# Nanobody variants against a bacterial phosphoribosyl-AMP cyclohydrolase

Target, phosphoribosyl-AMP cyclohydrolase: MIKKTLLLSTLVLTMAGCATSAQGEDSTSTTNETQKETPVITLSDVEEAQQEWAENIIAIGEASLESDEKAEEKALETLENLYAYDDGQVLFKPTKAAEVPFRGTKDEALSYFVGGDIAEDGGFALEPWTDIRFDNHDTILNGDTAISSGVYYFTSGGTNEEVKVEYTFGYIMDEDGDLKIQLHHSSVPFG

Starting nanobody, numbered sequentially along its chain: QVQLQESGGGLVQAGGSLRLSCTTSGFTLKNYVLSWFRQAPGEEREFVGAINVGLDTTDYADSVEGRFTISRDNAKNTFYLQMNSLKTEDTAVYYCARFGGFSGRIVDPGNYYVWGQGTQVTVSS

Predicted starting complex, target first:
Amino acid sequence: MIKKTLLLSTLVLTMAGCATSAQGEDSTSTTNETQKETPVITLSDVEEAQQEWAENIIAIGEASLESDEKAEEKALETLENLYAYDDGQVLFKPTKAAEVPFRGTKDEALSYFVGGDIAEDGGFALEPWTDIRFDNHDTILNGDTAISSGVYYFTSGGTNEEVKVEYTFGYIMDEDGDLKIQLHHSSVPFG
Amino acid sequence: QVQLQESGGGLVQAGGSLRLSCTTSGFTLKNYVLSWFRQAPGEEREFVGAINVGLDTTDYADSVEGRFTISRDNAKNTFYLQMNSLKTEDTAVYYCARFGGFSGRIVDPGNYYVWGQGTQVTVSS
Repeated sequence: MIKKTLLLSTLVLTMAGCATSAQGEDSTSTTNETQKETPVITLSDVEEAQQEWAENIIAIGEASLESDEKAEEKALETLENLYAYDDGQVLFKPTKAAEVPFRGTKDEALSYFVGGDIAEDGGFALEPWTDIRFDNHDTILNGDTAISSGVYYFTSGGTNEEVKVEYTFGYIMDEDGDLKIQLHHSSVPFG
Repeated sequence: QVQLQESGGGLVQAGGSLRLSCTTSGFTLKNYVLSWFRQAPGEEREFVGAINVGLDTTDYADSVEGRFTISRDNAKNTFYLQMNSLKTEDTAVYYCARFGGFSGRIVDPGNYYVWGQGTQVTVSS
């Protein structure tokens, strides 16, 4: 999870100077209404989110070499930290989901990542992958949301060959400054 | 550590039967696709058949369909290749493997990354 600290540098500097001399006991109950900066996602934030996602997918595969339970634990952590399932709706259409193509719940996504209640799921992350690199095509930045499309390349831990996949990720920045995935569409090139 | 081990190979007369076993360790069979391949001397590895454990479906190469059957015993972490009506052209080293291909085909050995060491099946006339 990439964290972006919201700094109220101008307000903090003003509040520190004025707050230490001006704020009395009654003002503590009203300080919750202080101005917040509007979060703004940058291209660097998107690239860091992509790298974090890649590292977590690889870590699920590494955990699977210890046990199925360790892989599931890491996958659940990944979904909770990187996807917006606990904060709202997530639109997820993974590449190899045919019978249940849309994974609108955390449990449905977990099943895709490591196998579970959905019978078609063999565990995308259980390959395992040893490298995932992004080649971004374009990114749309709009305040606290972003949409990015491009190609990511997965290196198989078994064959050492790359698999080329096309993605669209949509992000929202949460109140802690972390990017969460709201949209994930993944497909192979038409052949 | 994820491993597969074949057993049950041997010499059998044409028309006979043989059952191969693949014992797995380091993972449960749950939703994986598990496959049998074979390789005759001087040939490339050839797909024999697969079981999709999650969907409980099987798929076979044309050359063995109707003669070979794949089954599994999840409690023993073992899946099987029952070979009936054996022919001399079935002579090969038989391998079990776990499908790891994200976008590949189950018939392509390049989409498999965990393999057993193989067991020899020899069918005499």

All structures and binding outcomes here are computed predictions, not measurements.

## 1. Tyr32Trp and Gly54Met

Binding is modelled for the Tyr32Trp and Gly54Met variant, and the result is a loss relative to the starting design, which remains the reference. In the reference, Tyr32 of CDR1 rests against target Leu126, and Gly54 of CDR2 grazes target Ala119. The variant has no reliable predicted placement on the target. Both replacements add bulk, so crowding is plausible, but their effects cannot be separated here.

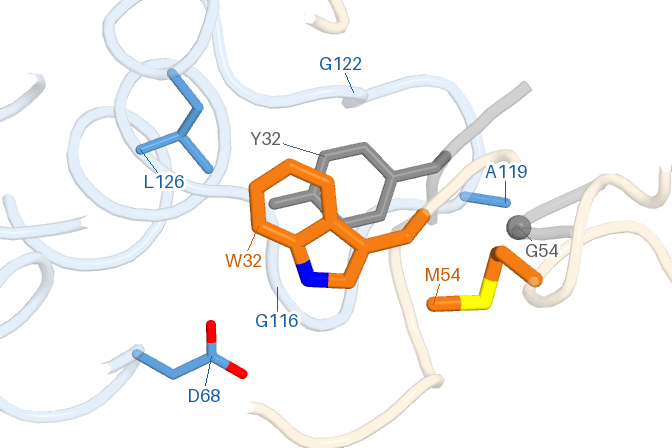
Tyr32Trp and Gly54Met, with old side chains in gray, new ones in orange, and target Asp68, Gly116, Ala119, Gly122 and Leu126 in blue. Here and below, any dashes link polar atoms that lie close in one sampled model; the text goes by what most predictions agree on, which may be fewer bonds.

## 2. Ser103Leu

For the Ser103Leu variant, the predicted strength of binding stays about the same. Ser103 in CDR3 lies at the edge of contact with target Lys96, Val163 and Val188. The longer, nonpolar leucine settles against Lys96 and Val163, while binder Tyr113 gains hydrogen bonds to target Glu127 and Ser156. These additions bring no evident benefit, and the reference keeps serine.

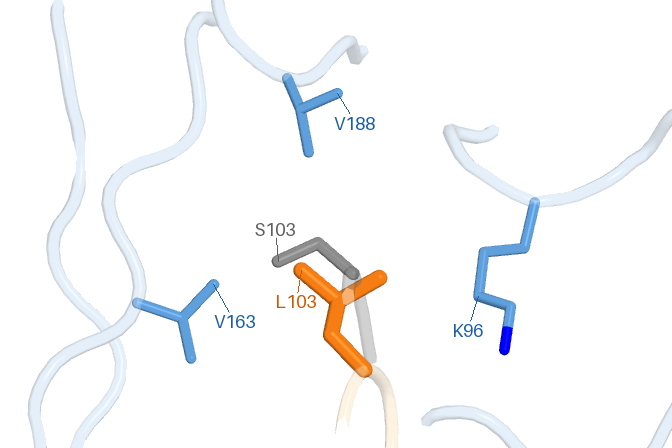
Ser103Leu beside target Lys96, Val163 and Val188.

## 3. Leu55Glu

The Leu55Glu variant is built from the reference and is predicted to be the weaker binder. Leu55 in CDR2 lies against target Ala119 and Glu120, whereas the variant yields no dependable model of the complex. Glutamate would put a negative charge beside Glu120, probably trading nonpolar contact for repulsion. Leucine stays.

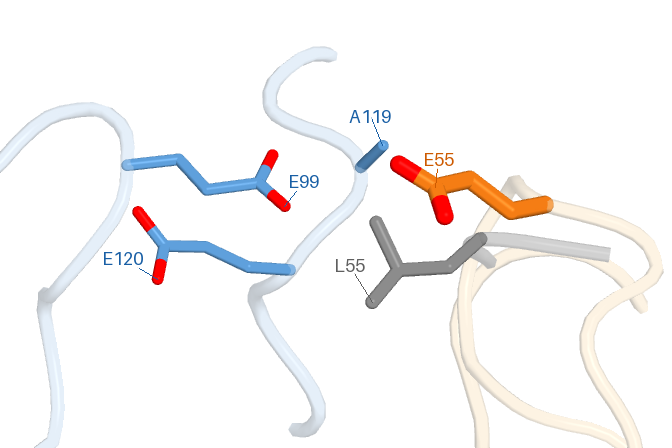
Leu55Glu with target Glu99, Ala119 and Glu120.

## 4. Gly54Met

Carrying Gly54Met alone, the binder is impaired in predicted binding relative to the reference. Glycine only brushes target Ala119, and with methionine the bound arrangement is again uncertain. This part of CDR2 may lack room for a side chain or need glycine's backbone flexibility. The replacement is dropped. It could account for the loss in variant 1, leaving the effect of Tyr32Trp unknown.

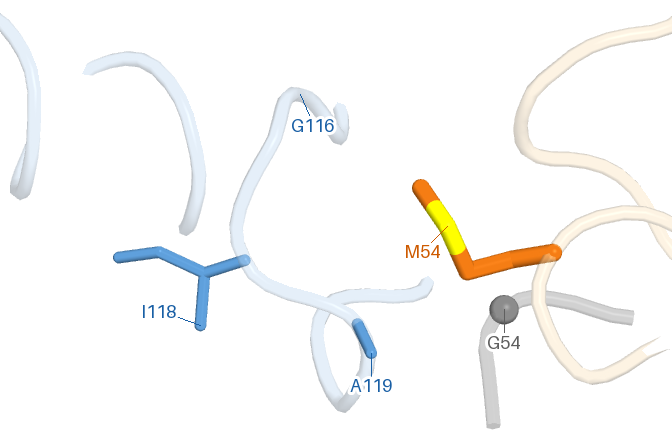
Gly54Met with target Gly116, Ile118 and Ala119.

## 5. Phe102Trp

The computed outcome of Phe102Trp for engagement of the target is an improvement. Phe102 in CDR3 sits among target Thr95, Lys96, Phe124, Trp129 and Val165, with its backbone hydrogen-bonded to Lys96. Tryptophan preserves all this, adding a side-chain hydrogen bond to target Tyr112 and a backbone one to target Glu127. Elsewhere, binder Asn31 stops packing against target Asp121.

The larger indole ring probably fills this partly aromatic pocket better, and it offers a hydrogen-bond donor that phenylalanine lacks. This variant becomes the reference.

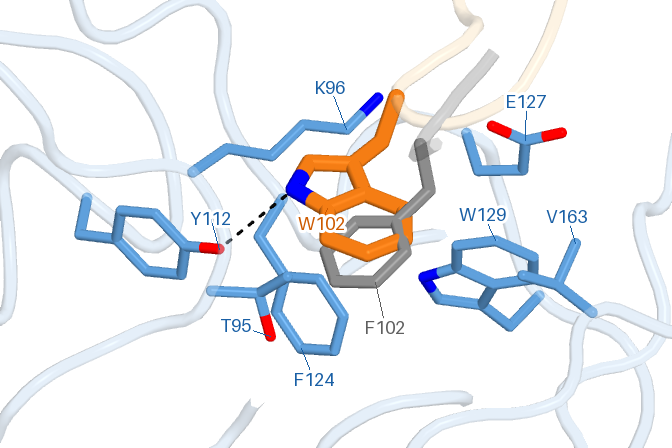
Phe102Trp among target Thr95, Lys96, Tyr112, Phe124, Glu127, Trp129 and Val163.

## 6. Tyr113His

The Tyr113His variant is expected to keep roughly the affinity of the reference. Tyr113 in CDR3 contacts target Leu65, Pro128, Gly157 and Gly158, and hydrogen-bonds to the Gly157 backbone. Histidine loses Leu65, retains the other packing and bonds instead to the backbones of target Glu127 and Gly158. Either polar ring seems to suit these loops. The reference keeps tyrosine.

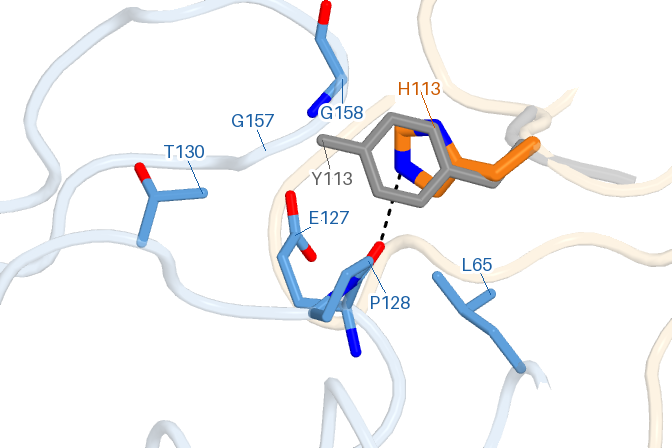
Tyr113His with target Leu65, Glu127, Pro128, Gly157 and Gly158.

## 7. Gly110Arg

Binding is examined for the Gly110Arg variant, and the prediction is a gain over the reference. Gly110 in CDR3 makes only marginal contact with target Gly158 and Thr159. Arginine extends along Thr159 and forms a salt bridge with Glu161 on a target strand. Its length and positive charge likely bring an unused acidic group within reach. Arg110 joins Trp102 in the new reference.

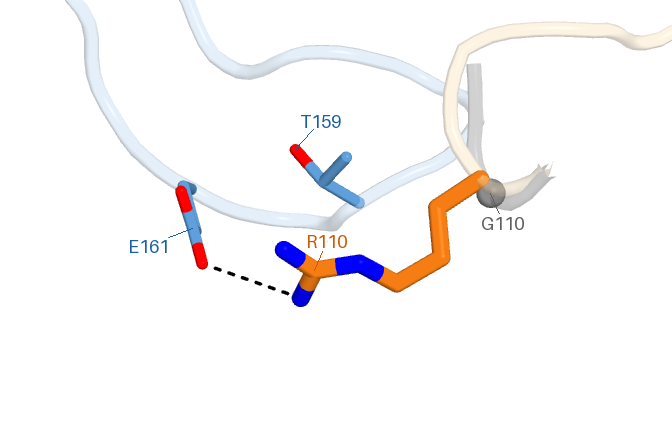
Gly110Arg beside target Thr159 and Glu161.

## 8. Tyr32Asn and Arg98Gln

For the variant with Tyr32Asn and Arg98Gln, the predicted strength of binding shrinks sharply. In the current reference, Tyr32 hydrogen-bonds to target Asp68 and lies against both Asp68 and Leu126, while Arg98 in CDR3 skims target Ser64 and Asp68. Neither new residue holds a lasting contact. Binder Thr28 also loses its backbone bond to Asp68, and Leu55 its packing against target Ala119.

Asparagine is probably too short to stand in for the ring, and glutamine removes a positive charge near an acidic surface. Either could contribute, and neither is kept.

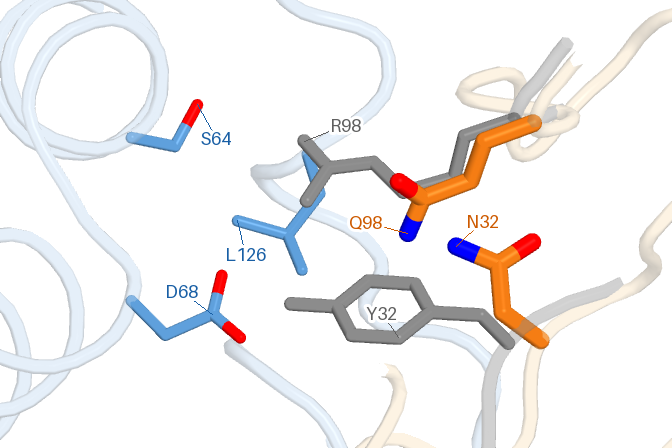
Tyr32Asn and Arg98Gln with target Ser64, Asp68 and Leu126.

## 9. Lys30Thr

Built from the reference, the Lys30Thr variant is modelled as the weaker binder. Lys30 in CDR1 lightly touches target Asp68, Val114 and Gly115, and threonine makes no persistent contact. Such faint contacts explain little, although lysine may supply longer-range attraction to nearby acidic groups. Lysine is retained.

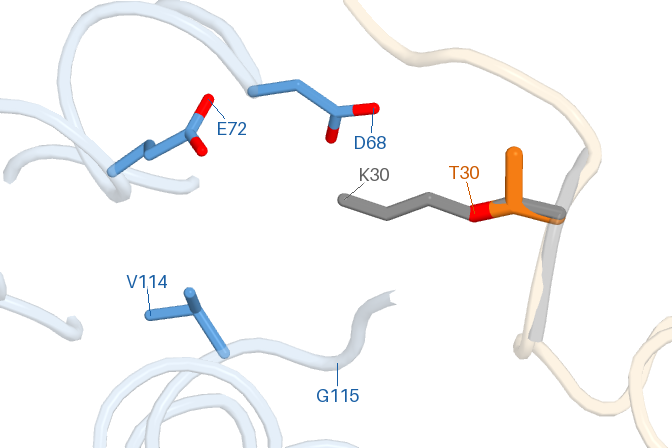
Lys30Thr with target Asp68, Glu72, Val114 and Gly115.

## 10. Gly54Ala

Carrying Gly54Ala, the binder has poorer computed binding than the reference. The added methyl group presses against target Ala119, which glycine scarcely reaches, so the contacts alone do not explain the loss. Together with Gly54Met, the result suggests that this CDR2 turn needs glycine's flexibility or its minimal size. Glycine stays.

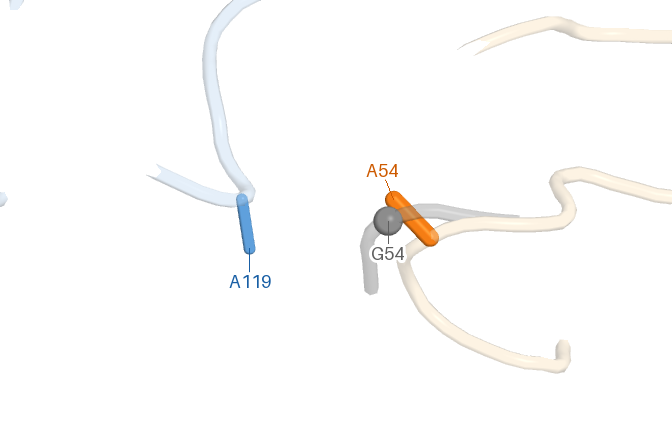
Gly54Ala beside target Ala119.

## 11. Phe27Asp

The predicted outcome of Phe27Asp for target engagement is a loss. Phe27 in CDR1 just reaches target Asp68, and aspartate places a like charge close to it. Binder Leu29 picks up packing and a backbone hydrogen bond with Asp68, and Asn31 meets target Ala119, but Tyr32 loses its hold on both Asp68 and target Leu126. Repulsion, or removal of a ring that supports the loop, may be rearranging CDR1. The reference is unchanged.

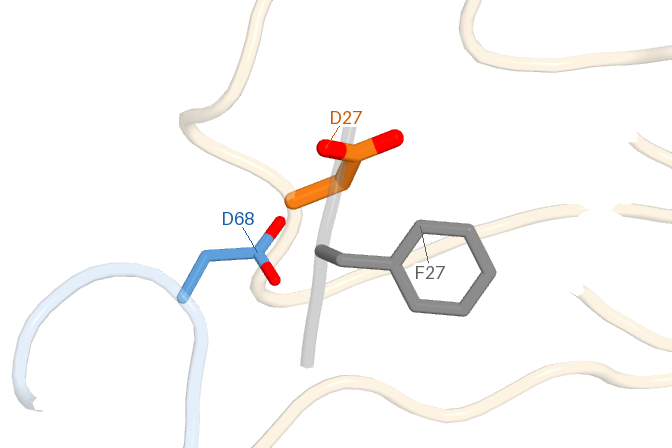
Phe27Asp beside target Asp68.

## 12. Ser103Leu and Tyr113Phe

The variant with Ser103Leu and Tyr113Phe is expected to lose a great deal of affinity. Ser103 now hydrogen-bonds to target Glu127 through both side chain and backbone, and leucine exchanges these bonds for packing against target Lys96 and Val163. Phe113 still meets target Glu127, Pro128 and Gly158, but lacks tyrosine's hydrogen bonds to Ser156 and the backbones of Gly157 and Gly158.

The missing polar contacts are a likely cause, consistent with the tolerance for histidine at 113. Ser103Leu is neutral in variant 2, but on a reference without the serine's bonds to Glu127, so Tyr113Phe cannot take sole blame. Both are set aside.

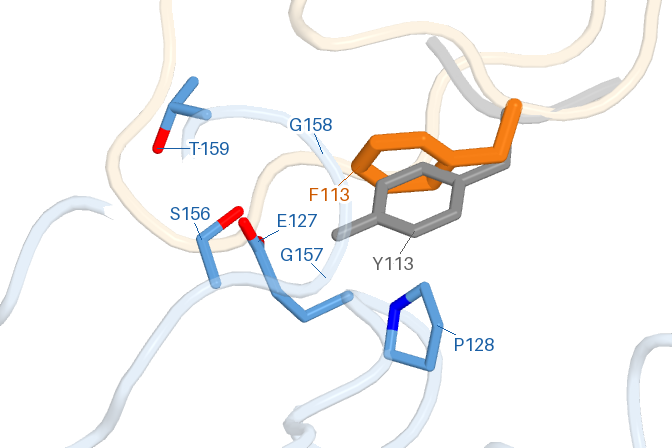
Tyr113Phe with target Glu127, Pro128, Ser156, Gly157 and Gly158.

## 13. Thr28Arg and Asn31Arg

Binding is computed for the Thr28Arg and Asn31Arg variant, and the result is a large loss relative to the reference. In CDR1, Arg28 keeps threonine's backbone bond to target Asp68 and adds salt bridges with Asp68 and Glu72. Asn31 hydrogen-bonds to the target backbone at Gly116, Ile118 and Asp121, whereas Arg31 turns to Glu72 and the backbones of Val114 and Gly115. Binder Val2 gains contact with target Glu66, and Leu55 leaves target Ala119.

The new salt bridges apparently cannot make up for what is disturbed, possibly the close fit of the small amide to the target loop. Neither replacement is tested alone or carried forward.

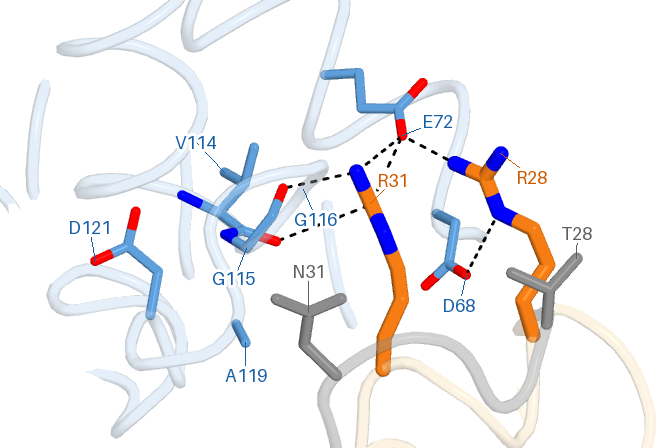
Thr28Arg and Asn31Arg with target Asp68, Glu72, Val114, Gly115, Gly116 and Asp121.

## 14. Phe99Leu and Gly104Asp

For the variant with Phe99Leu and Gly104Asp, the predicted strength of binding grows markedly. Both lie in CDR3, where neither Phe99 nor Gly104 has a stable target contact. Leu99 has none either, but Asp104 forms a salt bridge with target Lys96.

Nearby contacts shift. Binder Lys30 bonds to the backbone of target Val114, and a backbone bond between Gly101 and target Leu126 replaces that between Gly100 and target Glu127. Binder Trp102 gains packing with Glu127 but loses its bond to target Tyr112, and Tyr32 no longer packs against target Asp68. The charge pair and a reshaped loop may both help, so the credit stays with the two replacements together. This variant becomes the reference.

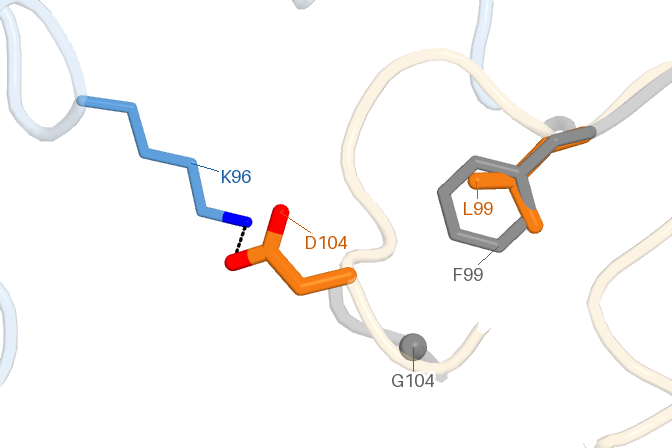
Phe99Leu and Gly104Asp with target Lys96, the previous binder superimposed on the new pose.

## 15. Asp104Tyr

The Asp104Tyr variant derives from this new reference and is predicted to bind more weakly. Tyrosine leans against target Lys96 but cannot form aspartate's salt bridge. A bulky neutral ring appears to suit this spot less than a small polar group does. Aspartate stays.

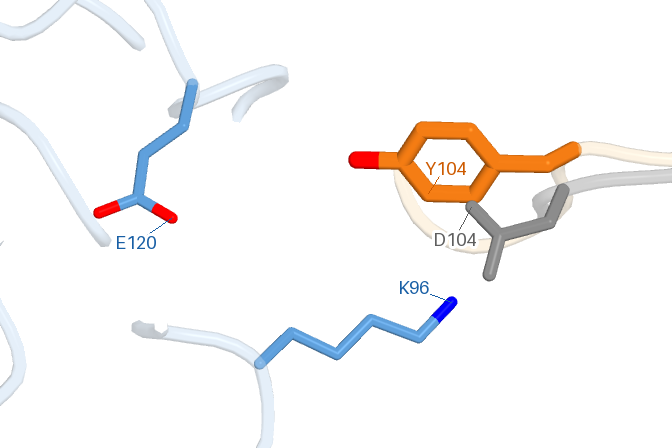
Asp104Tyr with target Lys96 and Glu120.

## 16. Arg98Lys and Asp104Ser

Carrying Arg98Lys and Asp104Ser, the binder is essentially unchanged in predicted binding. Lys98 loses arginine's faint contact with target Ser64, and Ser104 only grazes target Lys96. Binder Val2 gains contact with target Ser67, and Lys30 bonds to the backbone of target Gly115. Meanwhile, Tyr32 loses its bond to target Asp68, and Tyr113 its packing against target Gly157 and Gly158.

The salt bridge at 104 therefore seems dispensable in this combination. A small polar residue may suffice, or Lys98 may compensate. The reference stands.

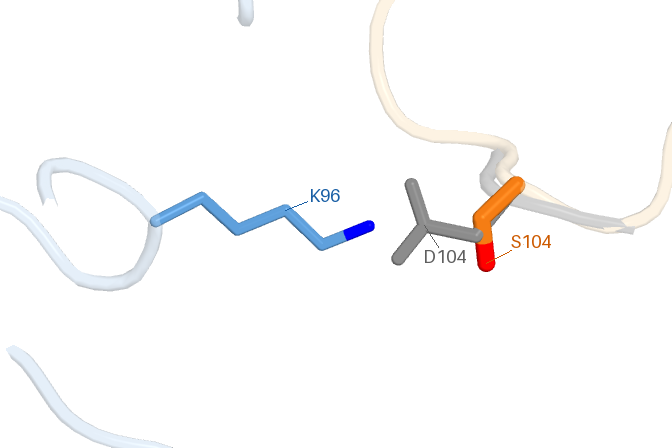
Asp104Ser beside target Lys96.

## 17. Phe27His and Asp104Val

The modelled outcome of Phe27His with Asp104Val is a large loss of target engagement. His27, like phenylalanine, hardly contacts target Asp68, while Val104 gives up the salt bridge for a glancing contact with target Lys96. Binder Leu29 moves onto target Asp68 and Val114, framework Val2 loses target Leu65, and Lys30 loses its bond to Val114.

Leu29 also shifts with Phe27Asp, which suggests that Phe27 supports the shape of CDR1. Nonpolar, branched valine may add a penalty of its own, but the effects are not separated. Neither replacement is kept.

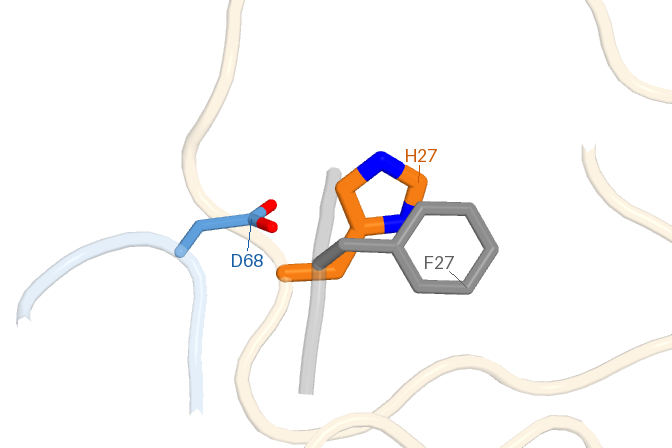
Phe27His beside target Asp68.

## The final design

The best design overall is variant 14, which carries Phe99Leu, Phe102Trp, Gly104Asp and Gly110Arg. It is predicted to bind far better than the starting nanobody, and its interface is modelled with confidence.

Final sequence: QVQLQESGGGLVQAGGSLRLSCTTSGFTLKNYVLSWFRQAPGEEREFVGAINVGLDTTDYADSVEGRFTISRDNAKNTFYLQMNSLKTEDTAVYYCARLGGWSDRIVDPRNYYVWGQGTQVTVSS

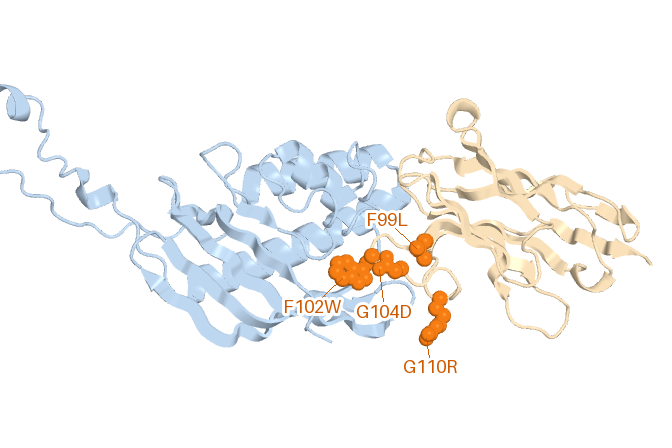
The whole final complex, with the target in pale blue, the binder in pale orange and the side chains that differ from the start as orange spheres.

## What this target wants from a binder

In CDR3, the predictions favor tryptophan at 102, filling the pocket around target Phe124, Trp129 and Val165, and arginine at 110, reaching target Glu161. Position 104 does well with a small polar residue near target Lys96: aspartate alongside Leu99, or serine when Lys98 is also present. Position 113 suits a ring that can hydrogen-bond, either tyrosine or histidine.

In CDR1 and CDR2, the predictions favor the starting residues. Phe27 probably supports the loop, Lys30 and Asn31 bond to the target backbone, and Tyr32 spans target Asp68 and Leu126. Position 54 does best as glycine, with nonpolar Leu55 against target Ala119.

The predictions disfavor acidic residues at binder positions 27 and 55, added bulk at 54 and tyrosine at 104. They also disfavor the paired changes that shorten 32 and 98, strip the hydroxyls from 103 and 113, or put arginines at 28 and 31. Even on this acidic surface, new salt bridges appear to help only when the existing fit of the loops largely survives.